# Side-chain swaps in a minibinder against a PilZ domain-containing protein

The target is a PilZ domain-containing protein from Bacillaceae.

Target sequence: MRYKREEAFRFQFRTPLEATVKIIHLNRKKQETPSFPAAIMDISPNGTKFKSPMDIAIDENQYLMEISFNLDEKSIRMLGEPVWKKSVGSHSIYGFNGLEDEQTRCEIIQALKEYSKKLYHDLKTKQ

Starting minibinder sequence: NKKKKKIQKKLKRLFDIVHDLVGKENPKIKKYVESAMKKSFKMTEKQMKKMIKKLKKILLKHIRKKSQQ

Backbone model:
Amino acid sequence: MRYKREEAFRFQFRTPLEATVKIIHLNRKKQETPSFPAAIMDISPNGTKFKSPMDIAIDENQYLMEISFNLDEKSIRMLGEPVWKKSVGSHSIYGFNGLEDEQTRCEIIQALKEYSKKLYHDLKTKQ
Amino acid sequence: NKKKKKIQKKLKRLFDIVHDLVGKENPKIKKYVESAMKKSFKMTEKQMKKMIKKLKKILLKHIRKKSQQ
Repeated sequence: MRYKREEAFRFQFRTPLEATVKIIHLNRKKQETPSFPAAIMDISPNGTKFKSPMDIAIDENQYLMEISFNLDEKSIRMLGEPVWKKSVGSHSIYGFNGLEDEQTRCEIIQALKEYSKKLYHDLKTKQ
Repeated sequence: NKKKKKIQKKLKRLFDIVHDLVGKENPKIKKYVESAMKKSFKMTEKQMKKMIKKLKKILLKHIRKKSQQ
């Protein structure tokens, strides 16, 4: 069990999880942009911390984004907004808050439970 | 105060998003959002929070429905 704070369940990946981000809405315009790559560093039912080489001007613009990833062979999509950015060399780290969505919350919790079971099993077998 | 201003900004953001994404394809929702926007000056903090929750549900339902296709 990987709790960082009393208030929220959060799972940290040893190897960041591969993901794709799509901008859905930028300011007052529907956005049809190509997806860009990201790697999820940690995840909770309501948000992620991810890194990406894509530099997004989150201070100047209001973005609605969808982050997509596979967790325990389940395809999950989280709709939300970037809320902070930290530039680190050739990439940036983003804090991402998802919208309140009970279905997505449940999918993430279930997938993380199964992912954690497999990770523990793999460590015991070391194969 | 600062708390009410933050909620007002979030509400305006959601009005714009739902109007632009959902209202384009759903005239009933477009009219609903436009009417609610006009009334938003009179909303209490409690009313704004309720509206925010409703707009989020509309948006999520719309985006999830499209992604099934």

Nothing here is tested in an assay: all structures and effects on binding are computed predictions.

## Arg13Glu

The first mutant, Arg13Glu, is predicted to bind more weakly than the starting design, which serves as the reference. In the binder's first helix, Arg13 only grazes the target's His25, Gln62, Tyr63, Leu64 and Glu81. The glutamate mutant cannot be placed reliably on the target, perhaps because the swap brings negative charge near Glu81.

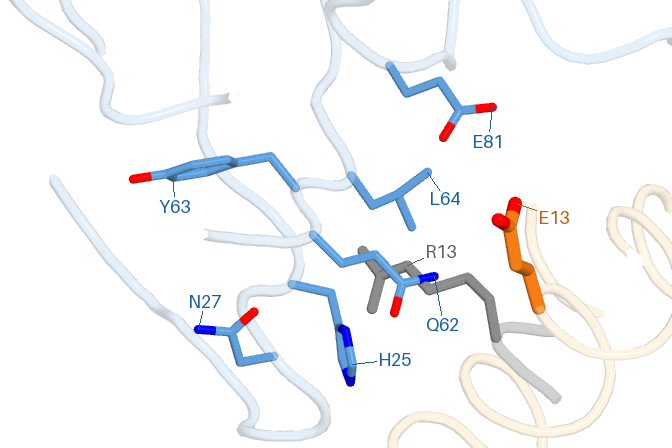
Arg13Glu, with the old side chain in gray, the new one in orange and target residues, including His25, Gln62 and Glu81, in blue. These views use one predicted model apiece and draw its polar contacts as dashes; the description keeps to bonds found in a majority of the models.

## Leu21Asn

For predicted binding, Leu21Asn is harmful. Leu21, also in the first helix, rests against the target's His25 and Lys30, whereas the mutant's placement is uncertain. A polar amide is probably a poor substitute for leucine against a histidine ring and the hydrocarbon stem of a lysine.

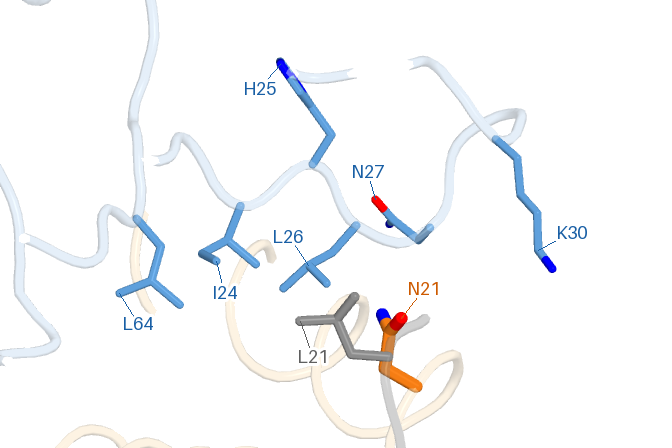
Leu21Asn beside the target's Ile24, His25 and Lys30.

## Asp16Asn

Applied to the reference, Asp16Asn favors binding in the model. Asp16 in the first helix lies against Arg28, a target loop residue, and forms a salt bridge with it. Asparagine keeps the packing but gives up the charge pair, so the contacts do not explain the gain. This mutant becomes the reference.

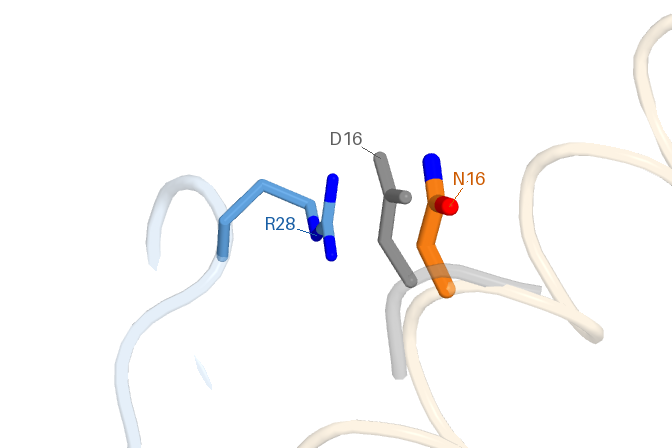
Asp16Asn beside the target's Arg28.

## Leu60Ile

In the Leu60Ile mutant, predicted recognition of the target is essentially intact. Leu60, in the binder's third helix, packs against the target's Asp101, and isoleucine touches both Asp101 and Leu99. The two side chains are alike in size and hydrophobicity, which may be why the swap matters little. Leucine stays.

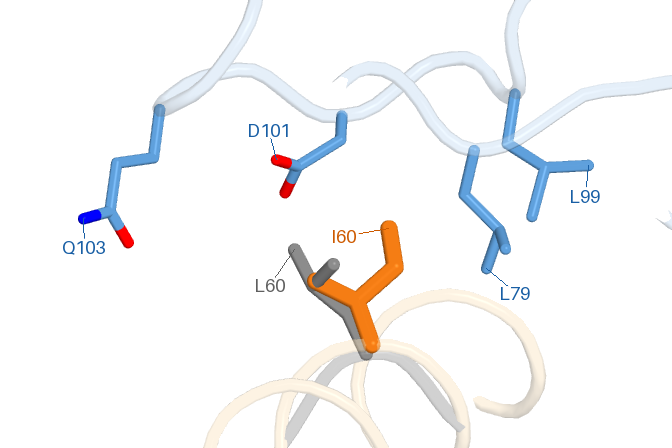
Leu60Ile near the target's Leu79, Leu99 and Asp101.

## Arg13Trp

The Arg13Trp mutant is predicted to bind more strongly than the reference. In the current reference, Arg13 lies against the target's Gln62, hydrogen-bonds to the backbone of Tyr63 and pairs with Glu81. Tryptophan trades those polar bonds for packing across Gln62, Leu64 and Glu81, a surface that plausibly suits its broad indole ring.

Elsewhere, the binder's Lys10 takes over the salt bridge to Glu81, and Ile17 meets the target's Leu64. The binder's Arg64 pairs with the target's Asp101 and no longer sits near the like-charged Arg77, while the binder's Asp20 stops packing against Arg28. Trp13 is carried forward.

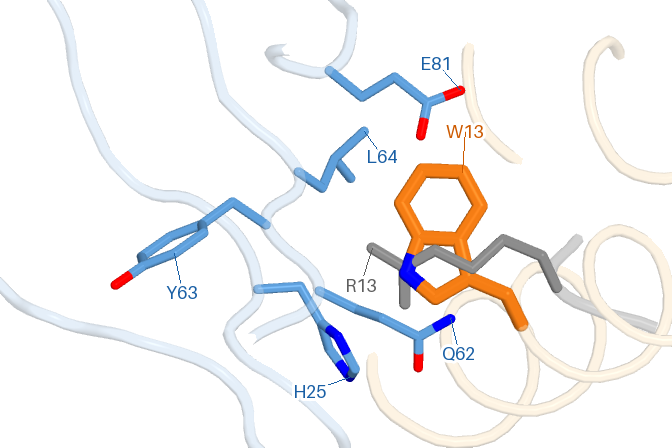
Arg13Trp among the target's Gln62, Tyr63, Leu64 and Glu81.

## Lys12Asn

For predicted binding, Lys12Asn is inconsequential. Lys12 in the first helix sits near the target's Arg28, another positive charge, while asparagine makes no lasting contact. Any repulsion relieved is apparently too weak to matter, and the reference is unchanged.

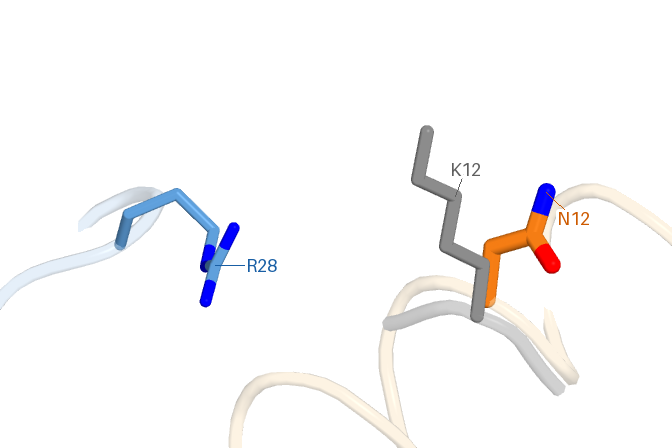
Lys12Asn near the target's Arg28.

## Arg64Met

Applied to the reference, Arg64Met is expected to disfavor binding. From the third helix, Arg64 forms a salt bridge with the target's Asp101, hydrogen-bonds to Gln103 and Thr104, and lies against Gln103. Methionine merely rests on the target's Arg77. It is long and flexible but has neither charge nor hydrogen-bond donors, which probably accounts for the loss.

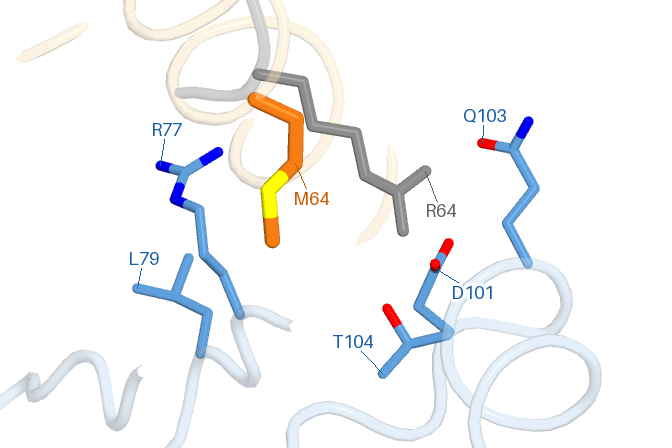
Arg64Met among the target's Arg77, Asp101, Gln103 and Thr104.

## Arg64Gln

In the Arg64Gln mutant, modelled recognition of the target is poorer. Glutamine can donate hydrogen bonds, yet it only brushes the target's Asp101 and Gln103, and arginine's bonds are lost. Together with the methionine result, this suggests that the site needs arginine's combination of reach, charge and donors.

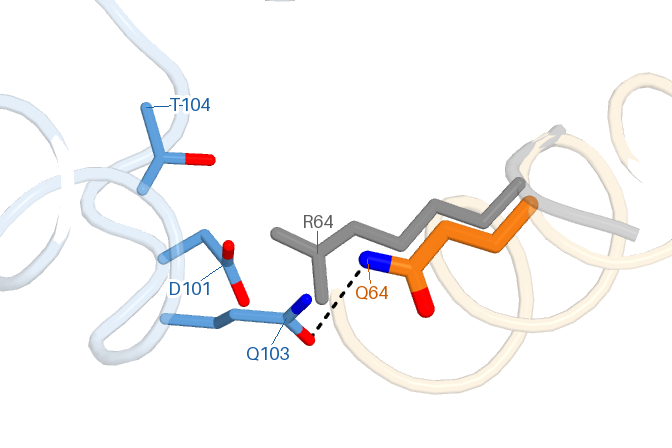
Arg64Gln near the target's Asp101, Gln103 and Thr104.

## Leu60Phe/Arg64Glu

The Leu60Phe/Arg64Glu mutant is predicted to bind far more weakly than the reference. Leu60 now packs against the target's Leu79 and Asp101, whereas phenylalanine touches Leu79 and Leu99. Glu64 keeps none of arginine's contacts. The binder's Trp13 gains a hydrogen bond to Glu81 and contact with Leu99, and Leu59 reaches the target's Leu64, but the binder's Lys10, Asp20 and Leu21 each lose an interaction.

Reversing the charge near the target's Asp101 is a likely cause, given the other swaps at position 64, although phenylalanine's share cannot be separated.

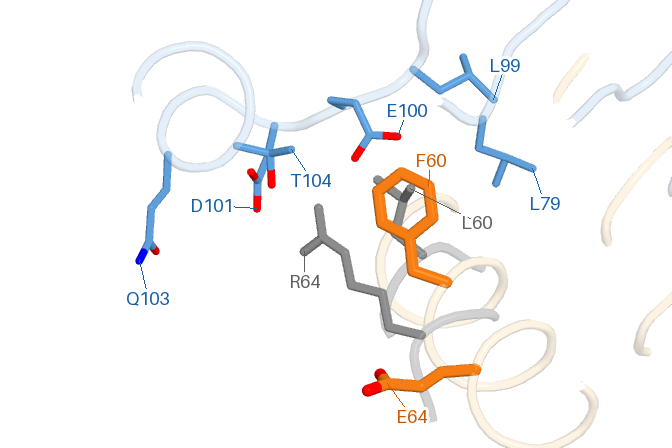
Leu60Phe/Arg64Glu near the target's Leu79, Leu99, Asp101 and Gln103.

## Leu60Lys/Lys66Trp

For predicted binding, Leu60Lys/Lys66Trp is severely harmful. In the reference, these third-helix residues face different parts of the target: Leu60 touches Leu79 and Asp101, and Lys66 lies near Lys30. The mutant has no dependable docked arrangement. A charge beside the target's Leu79 could be costly, as could a bulky ring at position 66, but neither swap is tested alone.

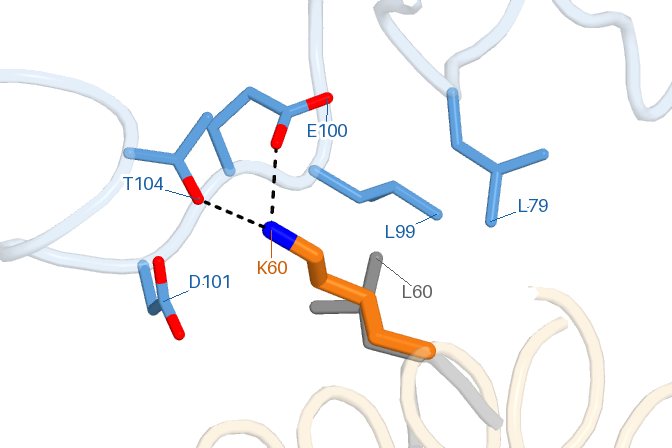
The Leu60Lys swap near the target's Leu79, Leu99 and Asp101.

## Trp13Phe

Applied to the reference, Trp13Phe strongly disfavors computed binding. Tryptophan covers the target's Gln62, Leu64 and Glu81; phenylalanine retains Gln62 and Glu81 but touches Tyr63 in place of Leu64. An aromatic ring as such seems insufficient, and the larger indole may be needed to span this patch.

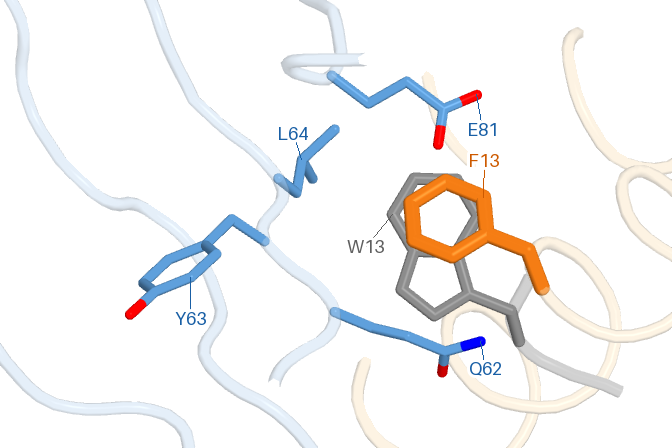
Trp13Phe among the target's Gln62, Tyr63, Leu64 and Glu81.

## Leu59Phe/Leu60Lys

In the Leu59Phe/Leu60Lys mutant, predicted recognition of the target is much poorer. Both third-helix leucines pack against the target's Leu79, and neither replacement does. Phe59 meets Leu99, while Lys60 lies along Leu99, Glu100 and Asp101 without forming a salt bridge.

New contacts from the binder's Trp13, Asn16 and Asp20, to the target's Leu99, Arg28 and His25 respectively, do not compensate. Lost packing on Leu79 is a plausible explanation, though it cannot be assigned to one swap.

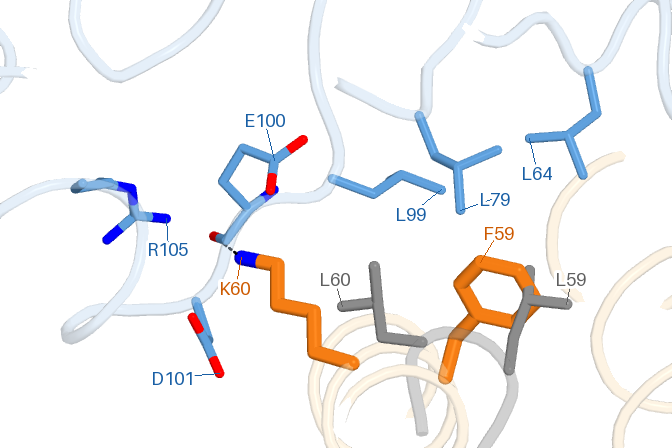
Leu59Phe/Leu60Lys near the target's Leu79, Leu99, Glu100 and Asp101.

## Lys66Leu

The Lys66Leu mutant is predicted to bind more weakly than the reference. Lys66 lies close to the target's Lys30, and leucine removes this pairing of like charges without making any stable contact. That might be expected to help, so the contacts leave the loss unexplained.

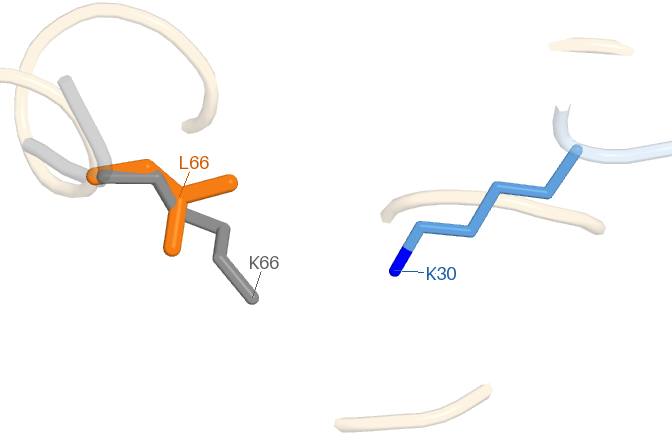
Lys66Leu near the target's Lys30.

## Lys24Glu/Leu60His

For predicted binding, Lys24Glu/Leu60His is highly beneficial. Lys24 in the first helix has no persistent target contact, whereas glutamate forms a salt bridge with the target's Lys30. His60 preserves leucine's packing against Leu79 and Asp101 and adds Leu99. The binder's Trp13 also reaches Leu99, and Asp20 settles against the target's His25 and Arg28.

The new charge pair may secure the first helix, and histidine's compact, polar ring may suit a boundary between leucines and an aspartate. Neither swap can be credited alone, and both enter the reference.

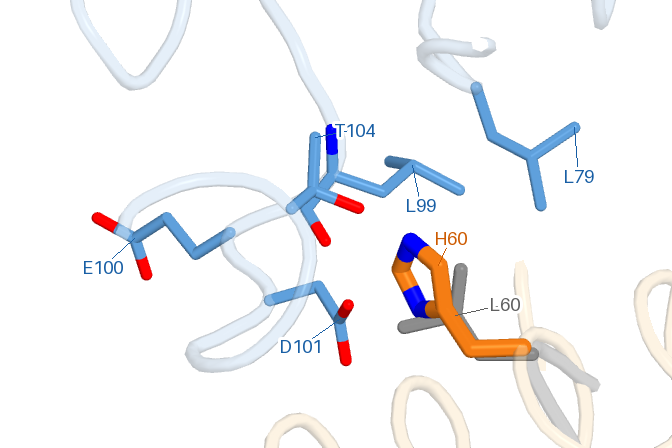
The Leu60His swap among the target's Leu79, Leu99 and Asp101.

## Lys56Glu/Ser67Ala

Applied to the new reference, Lys56Glu/Ser67Ala is roughly neutral for predicted binding. In the third helix, Lys56 packs against the target's Leu99 and pairs with Glu100; glutamate touches both but loses the salt bridge. Ser67 hydrogen-bonds to the target's Arg77, which alanine scarcely reaches. These two polar bonds appear dispensable, unless the swaps offset each other. Neither swap is kept.

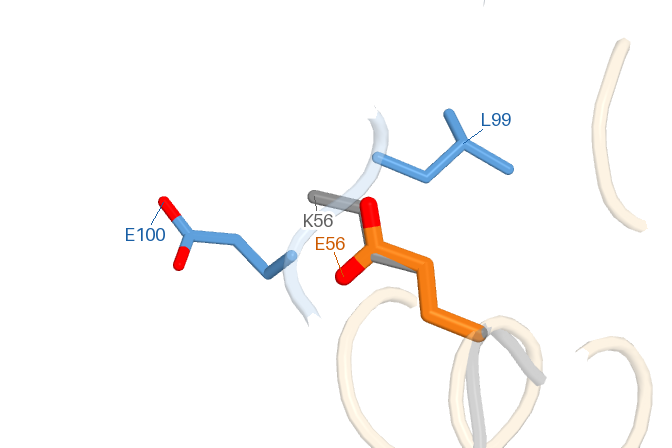
The Lys56Glu swap beside the target's Leu99 and Glu100.

## Asp20Tyr/Leu21Arg

In the Asp20Tyr/Leu21Arg mutant, modelled recognition of the target is far poorer. Asp20 packs against the target's His25 and Arg28, with a hydrogen bond to the former and a salt bridge to the latter. Leu21 rests on Ile24, His25 and Lys30. No credible complex emerges for the mutant. Removing an acid and adding a base probably ill suits this positively charged loop, and the added bulk may crowd it, but the separate effects are unknown.

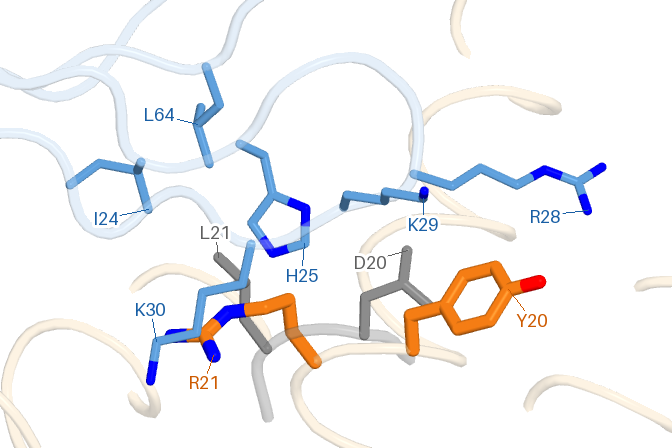
Asp20Tyr/Leu21Arg beside the target's Ile24, His25, Arg28 and Lys30.

## Trp13Met/Ile17Ser

The Trp13Met/Ile17Ser mutant is predicted to bind much more weakly than the reference. Methionine retains tryptophan's contacts with the target's Leu64, Glu81 and Leu99 but loses Gln62. One helical turn away, Ile17 packs against the target's His25 and Leu64, whereas serine only skims Leu64.

The binder's Asp20 also loses its hydrogen bond to His25, and its Arg64 and Lys56 lose their salt bridges, although Lys56 now touches Asp101. Shrinking two neighboring hydrophobic side chains may loosen the whole interface, with each swap's share unresolved.

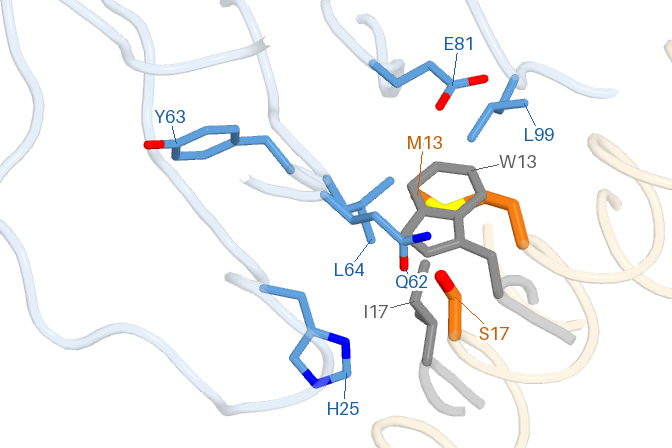
Trp13Met/Ile17Ser among the target's His25, Gln62, Leu64 and Glu81.

## The final design and the target's preferences

The best design overall is Arg13Trp/Asp16Asn/Lys24Glu/Leu60His. It is predicted to bind far more strongly than the starting design, through a confidently modelled interface.

Final sequence: NKKKKKIQKKLKWLFNIVHDLVGEENPKIKKYVESAMKKSFKMTEKQMKKMIKKLKKILHKHIRKKSQQ

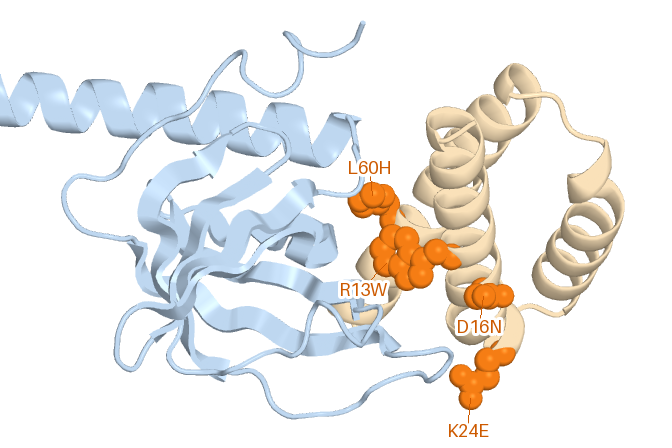
The final complex, with the target in pale blue, the binder in pale orange and the side chains that differ from the start as orange spheres.

On the binder's first helix, the predictions favor tryptophan at position 13, spread over the target's Gln62, Leu64, Glu81 and Leu99, with hydrophobic Ile17 and Leu21 flanking it along the helix and touching the target's His25. The target's basic loop is met by Asp20 at Arg28 and Glu24 at Lys30, although these acids are assessed only in paired swaps. Position 16 does better with neutral asparagine, which hydrogen-bonds to Arg28 in the final model.

On the third helix, the predictions favor arginine at position 64, directed at the target's Asp101, Gln103 and Thr104. The binder's Leu59, His60 and Ile63 cover the target's Leu79. Position 60 accepts leucine or isoleucine, and histidine accompanies Glu24 in the best design. Binder positions 12, 56 and 67 appear tolerant of the swaps tried.

The models argue against smaller or acidic replacements for the binder's Trp13, polar or charged replacements for Leu21, and removing the positive charge of Arg64 or Lys66. Lysine and phenylalanine at position 60 also warrant caution, since they appear only in double mutants with much weaker predicted binding.